# Side-chain edits in a minibinder against an Hpt domain

The starting design was a 71-residue minibinder, modelled with its second and third helices lying against the helices of an Hpt domain-containing protein from Chloroflexota.

Target sequence: MTILDMNVFNNLKDSTGADFILELLSAFFEDAENQMEQMRTSMATQDVETFRRAAHSLKSNAATFGAMELSSLARELETMARNENLEAGNRLEDLKDAFEKVKIMLNELR

Starting design: SFDPEAQDDEVAPEVEESMRATIEVAAKLGPAEKIRFARRQVRKLLRKLKREGREGLTFATIVRFFLYLLQ

Predicted complex (target, then binder):
């Protein structure tokens, strides 16, 4: 699984402008942190729908930037939540690790 | 044109209507004004997303909207 699909990212950067992509990246990072926190708290309260929506949002947002590993992990969690299964094991830790890896890569490309 | 059914993301009806109206305004602008206008609209929506965290508005939807405004 690719951590960052450079074709997707570069196409977005070309479409939005190299200066504006920085604003989008900052917003993406903040939103991703919020979504992962919502997944953590909703898992603790067994709020399946809130967990599913947060996973779905993170999946879509990550794919927009080409963060395919992060998107794939979020998709797996969304699928589990659709089946009313919040037994994530260490998947939330894996999700956070994938986010930190792609964040480092995206920050180096700034 | 903007197509809220192109993704499995839900867009709140009032947000969708506002986006469609905004696309019509952008279509009447020259290239430089369109870019400036589109960036202002996206910044507004990003602030709204951060403030409200609403289910009917996602970051992916905002970026897709931005790309439609630039067409």

Binder helix 2 ran along the target from Thr16 to Glu30, helix 3 set Phe59 into a largely hydrophobic patch around target Phe28 and Phe65, and an N-terminal loop reached target His56. Every structure and outcome described here reflects a computed view of the interface, not a laboratory measurement.

## Step 1: Arg43→Asp and Val63→Phe

Binder Arg43 lay against target Phe20 and formed a salt bridge with Glu23, while binder Val63 touched target Thr64. Computed binding went down sharply with the two edits, and no reliable pose emerged. Aspartate may have repelled Glu23, or phenylalanine may have crowded the interface.

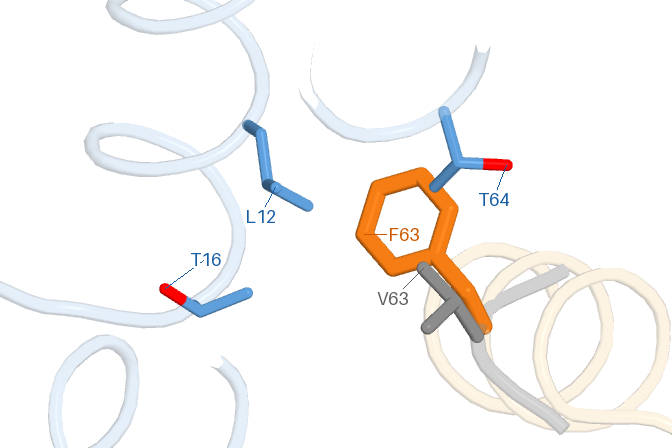
Val63→Phe, with the old side chain in gray, the new one in orange, and target Leu12, Thr16 and Thr64 in blue. Here and below, any dashes link polar atoms that lie close in one sampled model; only those that persist from model to model count as bonds in the text.

## Step 2: Leu46→Arg

Leu46, in binder helix 2, rested on target Ala27. The arginine variant scored below the starting design. It kept that contact and added salt bridges to target Glu30 and Asp31, but binder Arg43 and Lys50 lost packing, suggesting that the new charge pairs did not repay the disturbance nearby.

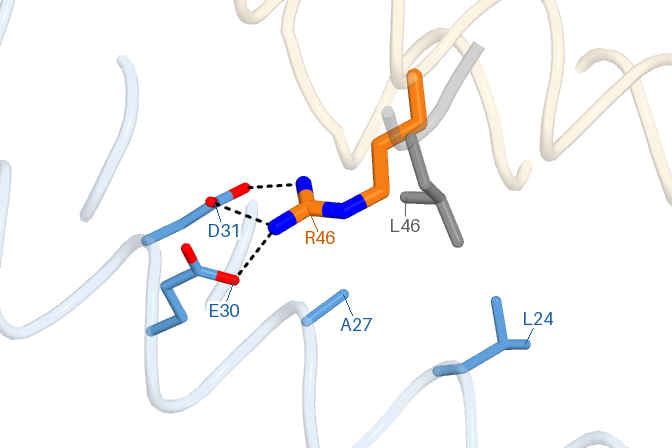
Leu46→Arg beside target Leu24, Ala27, Glu30 and Asp31.

## Step 3: Arg39→Thr and Leu49→Tyr

Binder Arg39 hydrogen-bonded to the target's Thr16 backbone, paired with Asp19 and touched Phe20; binder Leu49 grazed target Asp31. Together the edits were predicted to impair binding. Thr39 retained only Phe20, Tyr49 packed against and hydrogen-bonded to Asp31, and binder Leu46 left target Ala27. Threonine's poor fit in helices or tyrosine's bulk could have been responsible.

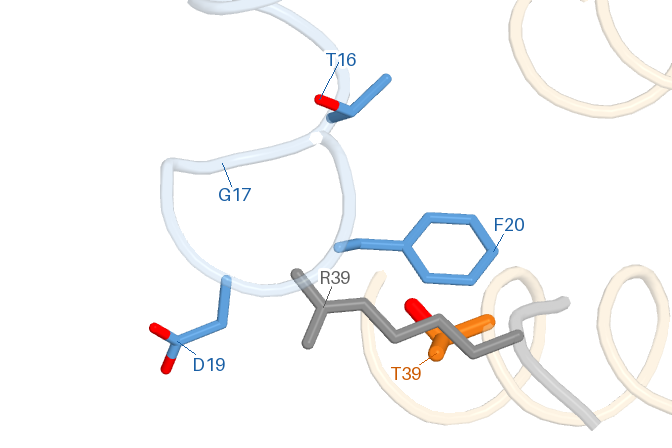
Arg39→Thr near target Thr16, Gly17, Asp19 and Phe20.

## Step 4: Asp8→Gly

In the binder's N-terminal loop, Asp8 touched target His56 and paired with Lys59, but sat near the negatively charged Glu78. Glycine brought a predicted gain, and this variant became the current lead. Gly8 only brushed His56, so relief of charge repulsion or a freer backbone probably outweighed the lost salt bridge.

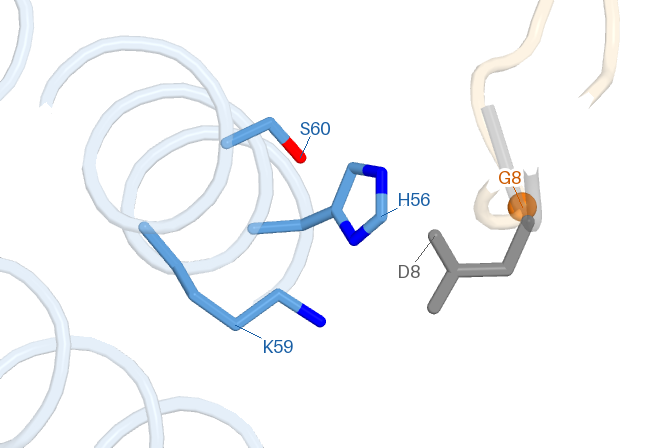
Asp8→Gly with target His56, Lys59 and Ser60.

## Step 5: Arg54→Gly

Arg54, in the loop between binder helices 2 and 3, leaned on target Gln35. With glycine there, computed binding went up, and the edit was kept. Gly54 made little contact, but the backbone of binder Gly53 gained hydrogen bonds to target Asn34 and Gln38. A more flexible turn plausibly settled closer to the target.

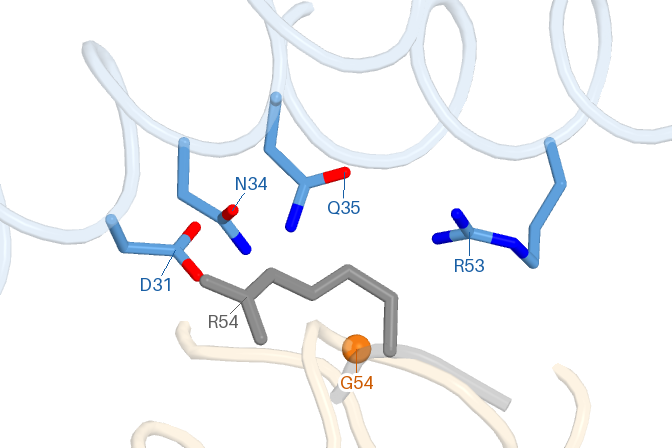
Arg54→Gly beside target Asp31, Asn34, Gln35 and Arg53.

## Step 6: Arg39→Met

Methionine replaced binder Arg39, which engaged target Thr16, Asp19 and Phe20. The variant scored about level with the current lead and was not adopted. Met39 stayed against Phe20 without either polar contact, suggesting that a long side chain covering the ring mattered more than charge.

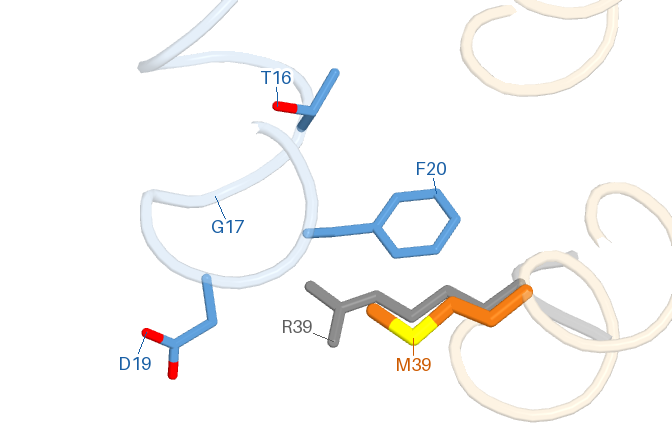
Arg39→Met near target Thr16, Gly17, Asp19 and Phe20.

## Step 7: Asp9→Thr

The binder's loop residue Asp9 hydrogen-bonded to target His56. Threonine left computed binding essentially unchanged, so the current lead stood. Thr9 preserved the hydrogen bond, which apparently needed no negative charge.

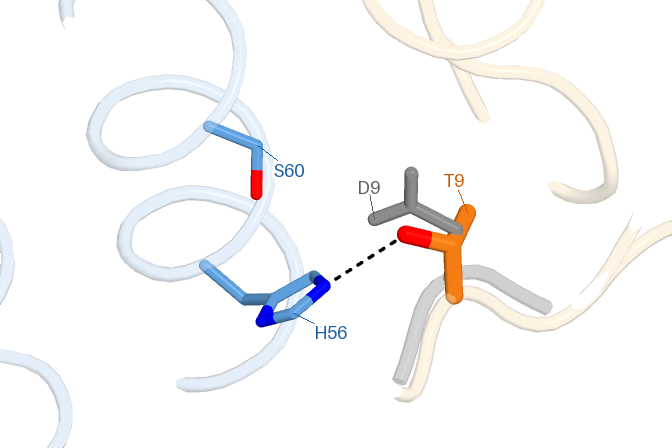
Asp9→Thr with target His56 and Ser60.

## Step 8: Ile35→Thr and Lys50→Arg

In binder helix 2, Ile35 had no lasting contact with the target, whereas Lys50 formed a salt bridge with target Glu30. Neither a clear gain nor a loss was predicted, and the edits were set aside. Thr35 remained off the interface, and Arg50 lay against Glu30 with the bridge intact, as might be expected of a conservative exchange.

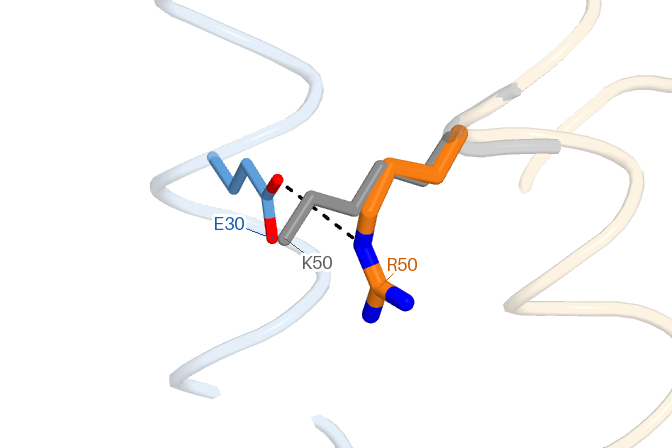
Lys50→Arg opposite target Glu30.

## Step 9: Phe66→Arg

Phe66, in binder helix 3, covered target Thr16 and Phe20. Arginine produced a large predicted loss. Arg66 still touched both and hydrogen-bonded to the target backbone at Ser15 and Thr16, but binder Arg39 lost its links to Thr16 and Asp19. The two arginines may have competed for a site better suited to an aromatic ring.

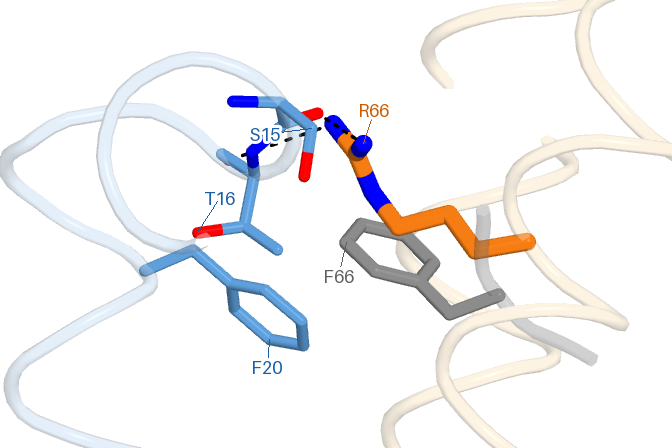
Phe66→Arg against target Ser15, Thr16 and Phe20.

## Step 10: Glu55→Lys and Phe66→Tyr

The binder's loop residue Glu55 skimmed target Arg53, and binder Phe66 sat on target Thr16 and Phe20. The edited design was expected to be a stronger binder and became the current lead. Both new side chains kept their predecessors' contacts. The binder backbone gained hydrogen bonds from Gly53 to target Gln35 and from Gly54 to target Arg53, while losing that to Asn34. The loop may have seated better, although neither edit could be credited alone.

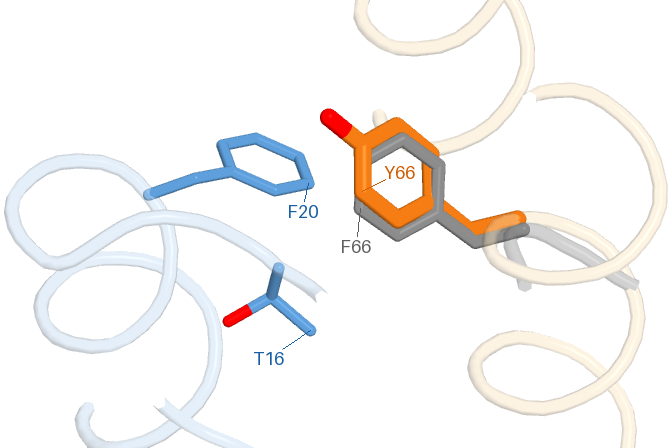
Phe66→Tyr against target Thr16 and Phe20.

## Step 11: Gly8→Asn and Val63→Leu

In the current lead, Gly8 made a backbone hydrogen bond to target His56, and Val63 met target Thr64. Replacing both lowered computed binding. The pose shifted, Leu63 spread across target Asn61, Thr64 and Phe65, and binder residues 7 to 9 lost their hydrogen bonds to His56. Either the larger leucine or the loss of glycine's flexibility could have displaced the binder.

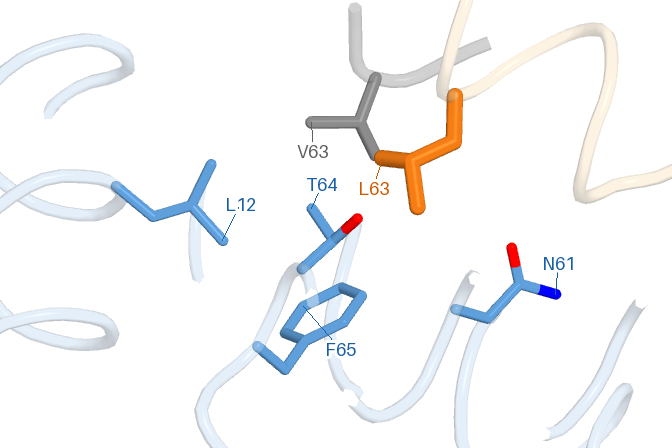
Val63→Leu among target Leu12, Asn61, Thr64 and Phe65.

## Step 12: Arg43→Gln and Leu49→Ala

Binder Arg43 formed a salt bridge with target Glu23, and binder Leu49 rested on target Asp31. This pair of edits scored below the current lead. Gln43 held Glu23 through a hydrogen bond instead, and Ala49 made no steady contact. The missing charge, the missing packing or both probably contributed.

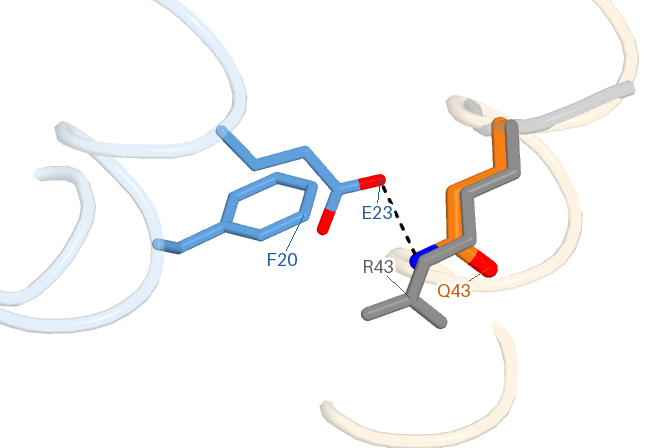
Arg43→Gln beside target Phe20 and Glu23.

## Step 13: Asp9→Leu and Phe59→Leu

Binder Asp9 hydrogen-bonded to target His56 and Ser60, while binder Phe59 nestled among target Leu24, Ala27, Phe28, Asn61 and Phe65. The two leucines were predicted to improve binding and were carried forward. Leu59 kept Ala27, Phe28, Phe65 and a backbone hydrogen bond to Asn61. Leu9 hardly touched the target, but binder Glu10 now engaged His56, despite approaching target Glu78. A rearranged loop or an easier fit at position 59 might explain the gain.

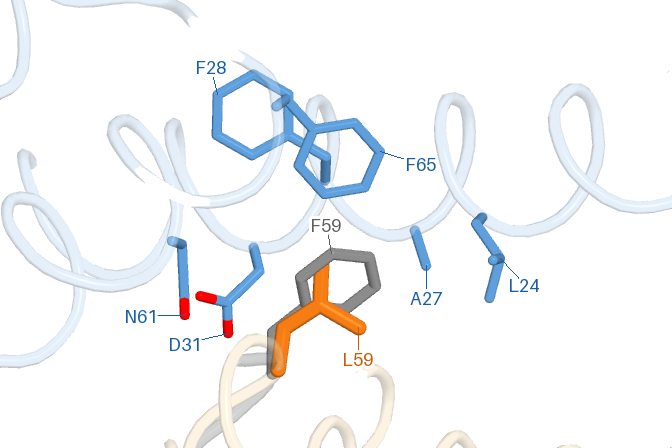
Phe59→Leu among target Leu24, Ala27, Phe28, Asp31, Asn61 and Phe65.

## Step 14: Leu9→Tyr and Ala60→Leu

Binder Leu9 lightly touched target His56 and Ser60; binder Ala60 sat against target Ser60, its backbone bonded to Asn61. Computed binding went down with the larger residues. Tyr9 found no stable partner, Leu60 packed against target Thr64 instead of Ser60, and binder Glu10 lost target Arg52 and His56. Added bulk at either position may have dislodged the loop.

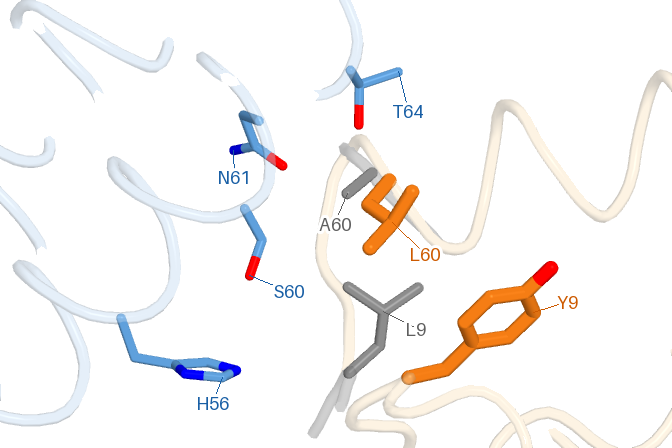
Ala60→Leu and Leu9→Tyr with target His56, Ser60, Asn61 and Thr64.

## Step 15: Leu59→Tyr and Tyr66→Arg

On binder helix 3, Leu59 contacted target Ala27, Phe28 and Phe65, and Tyr66 covered target Thr16 and Phe20. The variant scored far below the current lead and could not be placed with confidence. Arginine at 66 was a likely contributor, given step 9, though burying a tyrosine hydroxyl at 59 may have added to the cost.

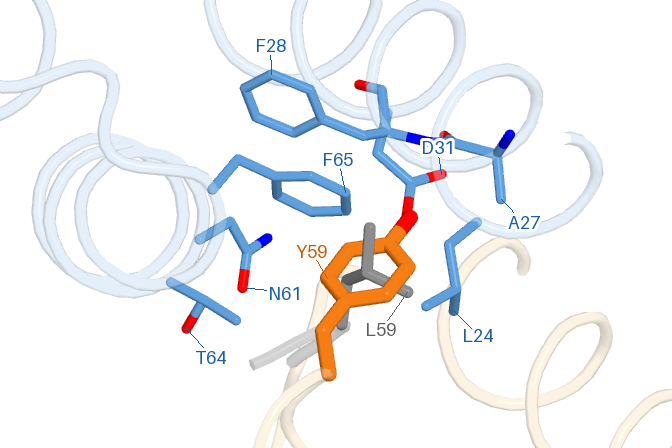
Leu59→Tyr with target Leu24, Ala27, Phe28, Asp31, Asn61, Thr64 and Phe65.

## Step 16: Leu49→Lys and Leu59→Trp

Binder Leu49 just reached target Asp31, while binder Leu59 occupied the patch around target Phe28. The result of editing both was a predicted loss. Lys49 formed a salt bridge with Asp31 and Trp59 covered more of the patch, yet binder Glu10 lost its bonds to target Arg52 and His56. The large indole may have altered how the binder sat, but its effect was not isolated.

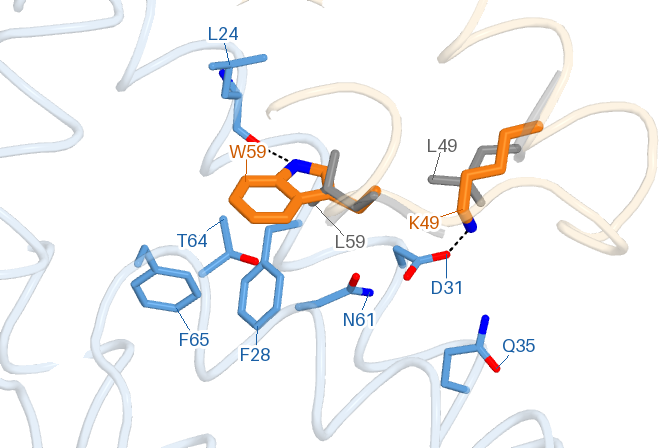
Leu59→Trp and Leu49→Lys with target Leu24, Phe28, Asp31, Gln35, Asn61, Thr64 and Phe65.

## Step 17: Leu49→Gln and Ala60→Ser

Polar residues replaced binder Leu49, at the edge of target Asp31, and binder Ala60, which met target Ser60 and Asn61. This design was expected to be a weaker binder than the current lead. The glutamine hydrogen-bonded to Asp31 and the new serine to target Thr64, but binder Glu10 again lost target Arg52 and His56. The added bonds perhaps failed to offset that loss and the cost of shedding water.

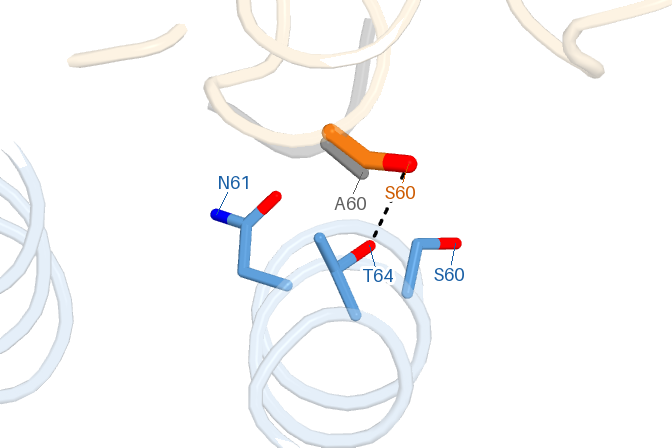
Ala60→Ser beside target Ser60, Asn61 and Thr64.

## The retained edits and what the target favors

The best design came from step 13 and scored far above the start in computed binding. It carried Asp8→Gly, Asp9→Leu, Arg54→Gly, Glu55→Lys, Phe59→Leu and Phe66→Tyr.

Final design: SFDPEAQGLEVAPEVEESMRATIEVAAKLGPAEKIRFARRQVRKLLRKLKREGGKGLTLATIVRFYLYLLQ

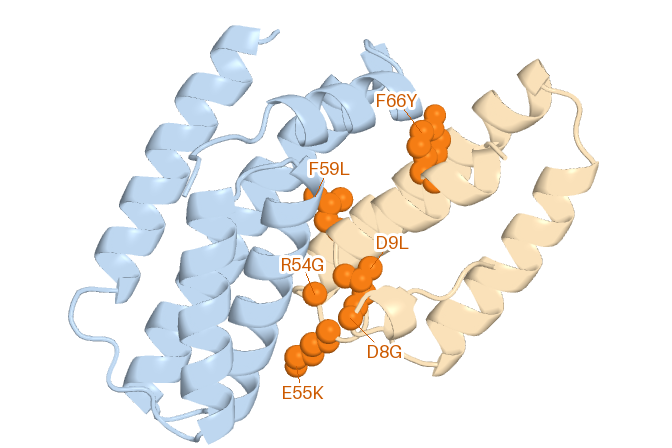
The final complex, with the target in pale blue, the binder in pale orange and side chains that differ from the start as orange spheres.

The predictions favored a closely fitted hydrophobic face on binder helix 3: leucine at 59 against target Ala27, Phe28 and Phe65, alanine at 60, valine at 63, and an aromatic ring at 66 over target Thr16 and Phe20. On helix 2, they favored leucine at 46 over target Ala27, with positive residues at 43 and 50 facing target Glu23 and Glu30. Binder Val42 and a long side chain at 39, either arginine or methionine, completed the cover of Phe20. In the loops, glycine was preferred at 8 and 54, and binder Glu10 and Gly53 supplied backbone hydrogen bonds.

The clearest things to avoid were arginine at binder position 66 and, less severely, at 46. The predictions also disfavored larger residues at 59, 60 and 63, removing the positive charge at 43, and replacing Leu49, although that evidence came only from paired edits. Extra salt bridges or hydrogen bonds often brought no predicted benefit when established contacts were lost elsewhere.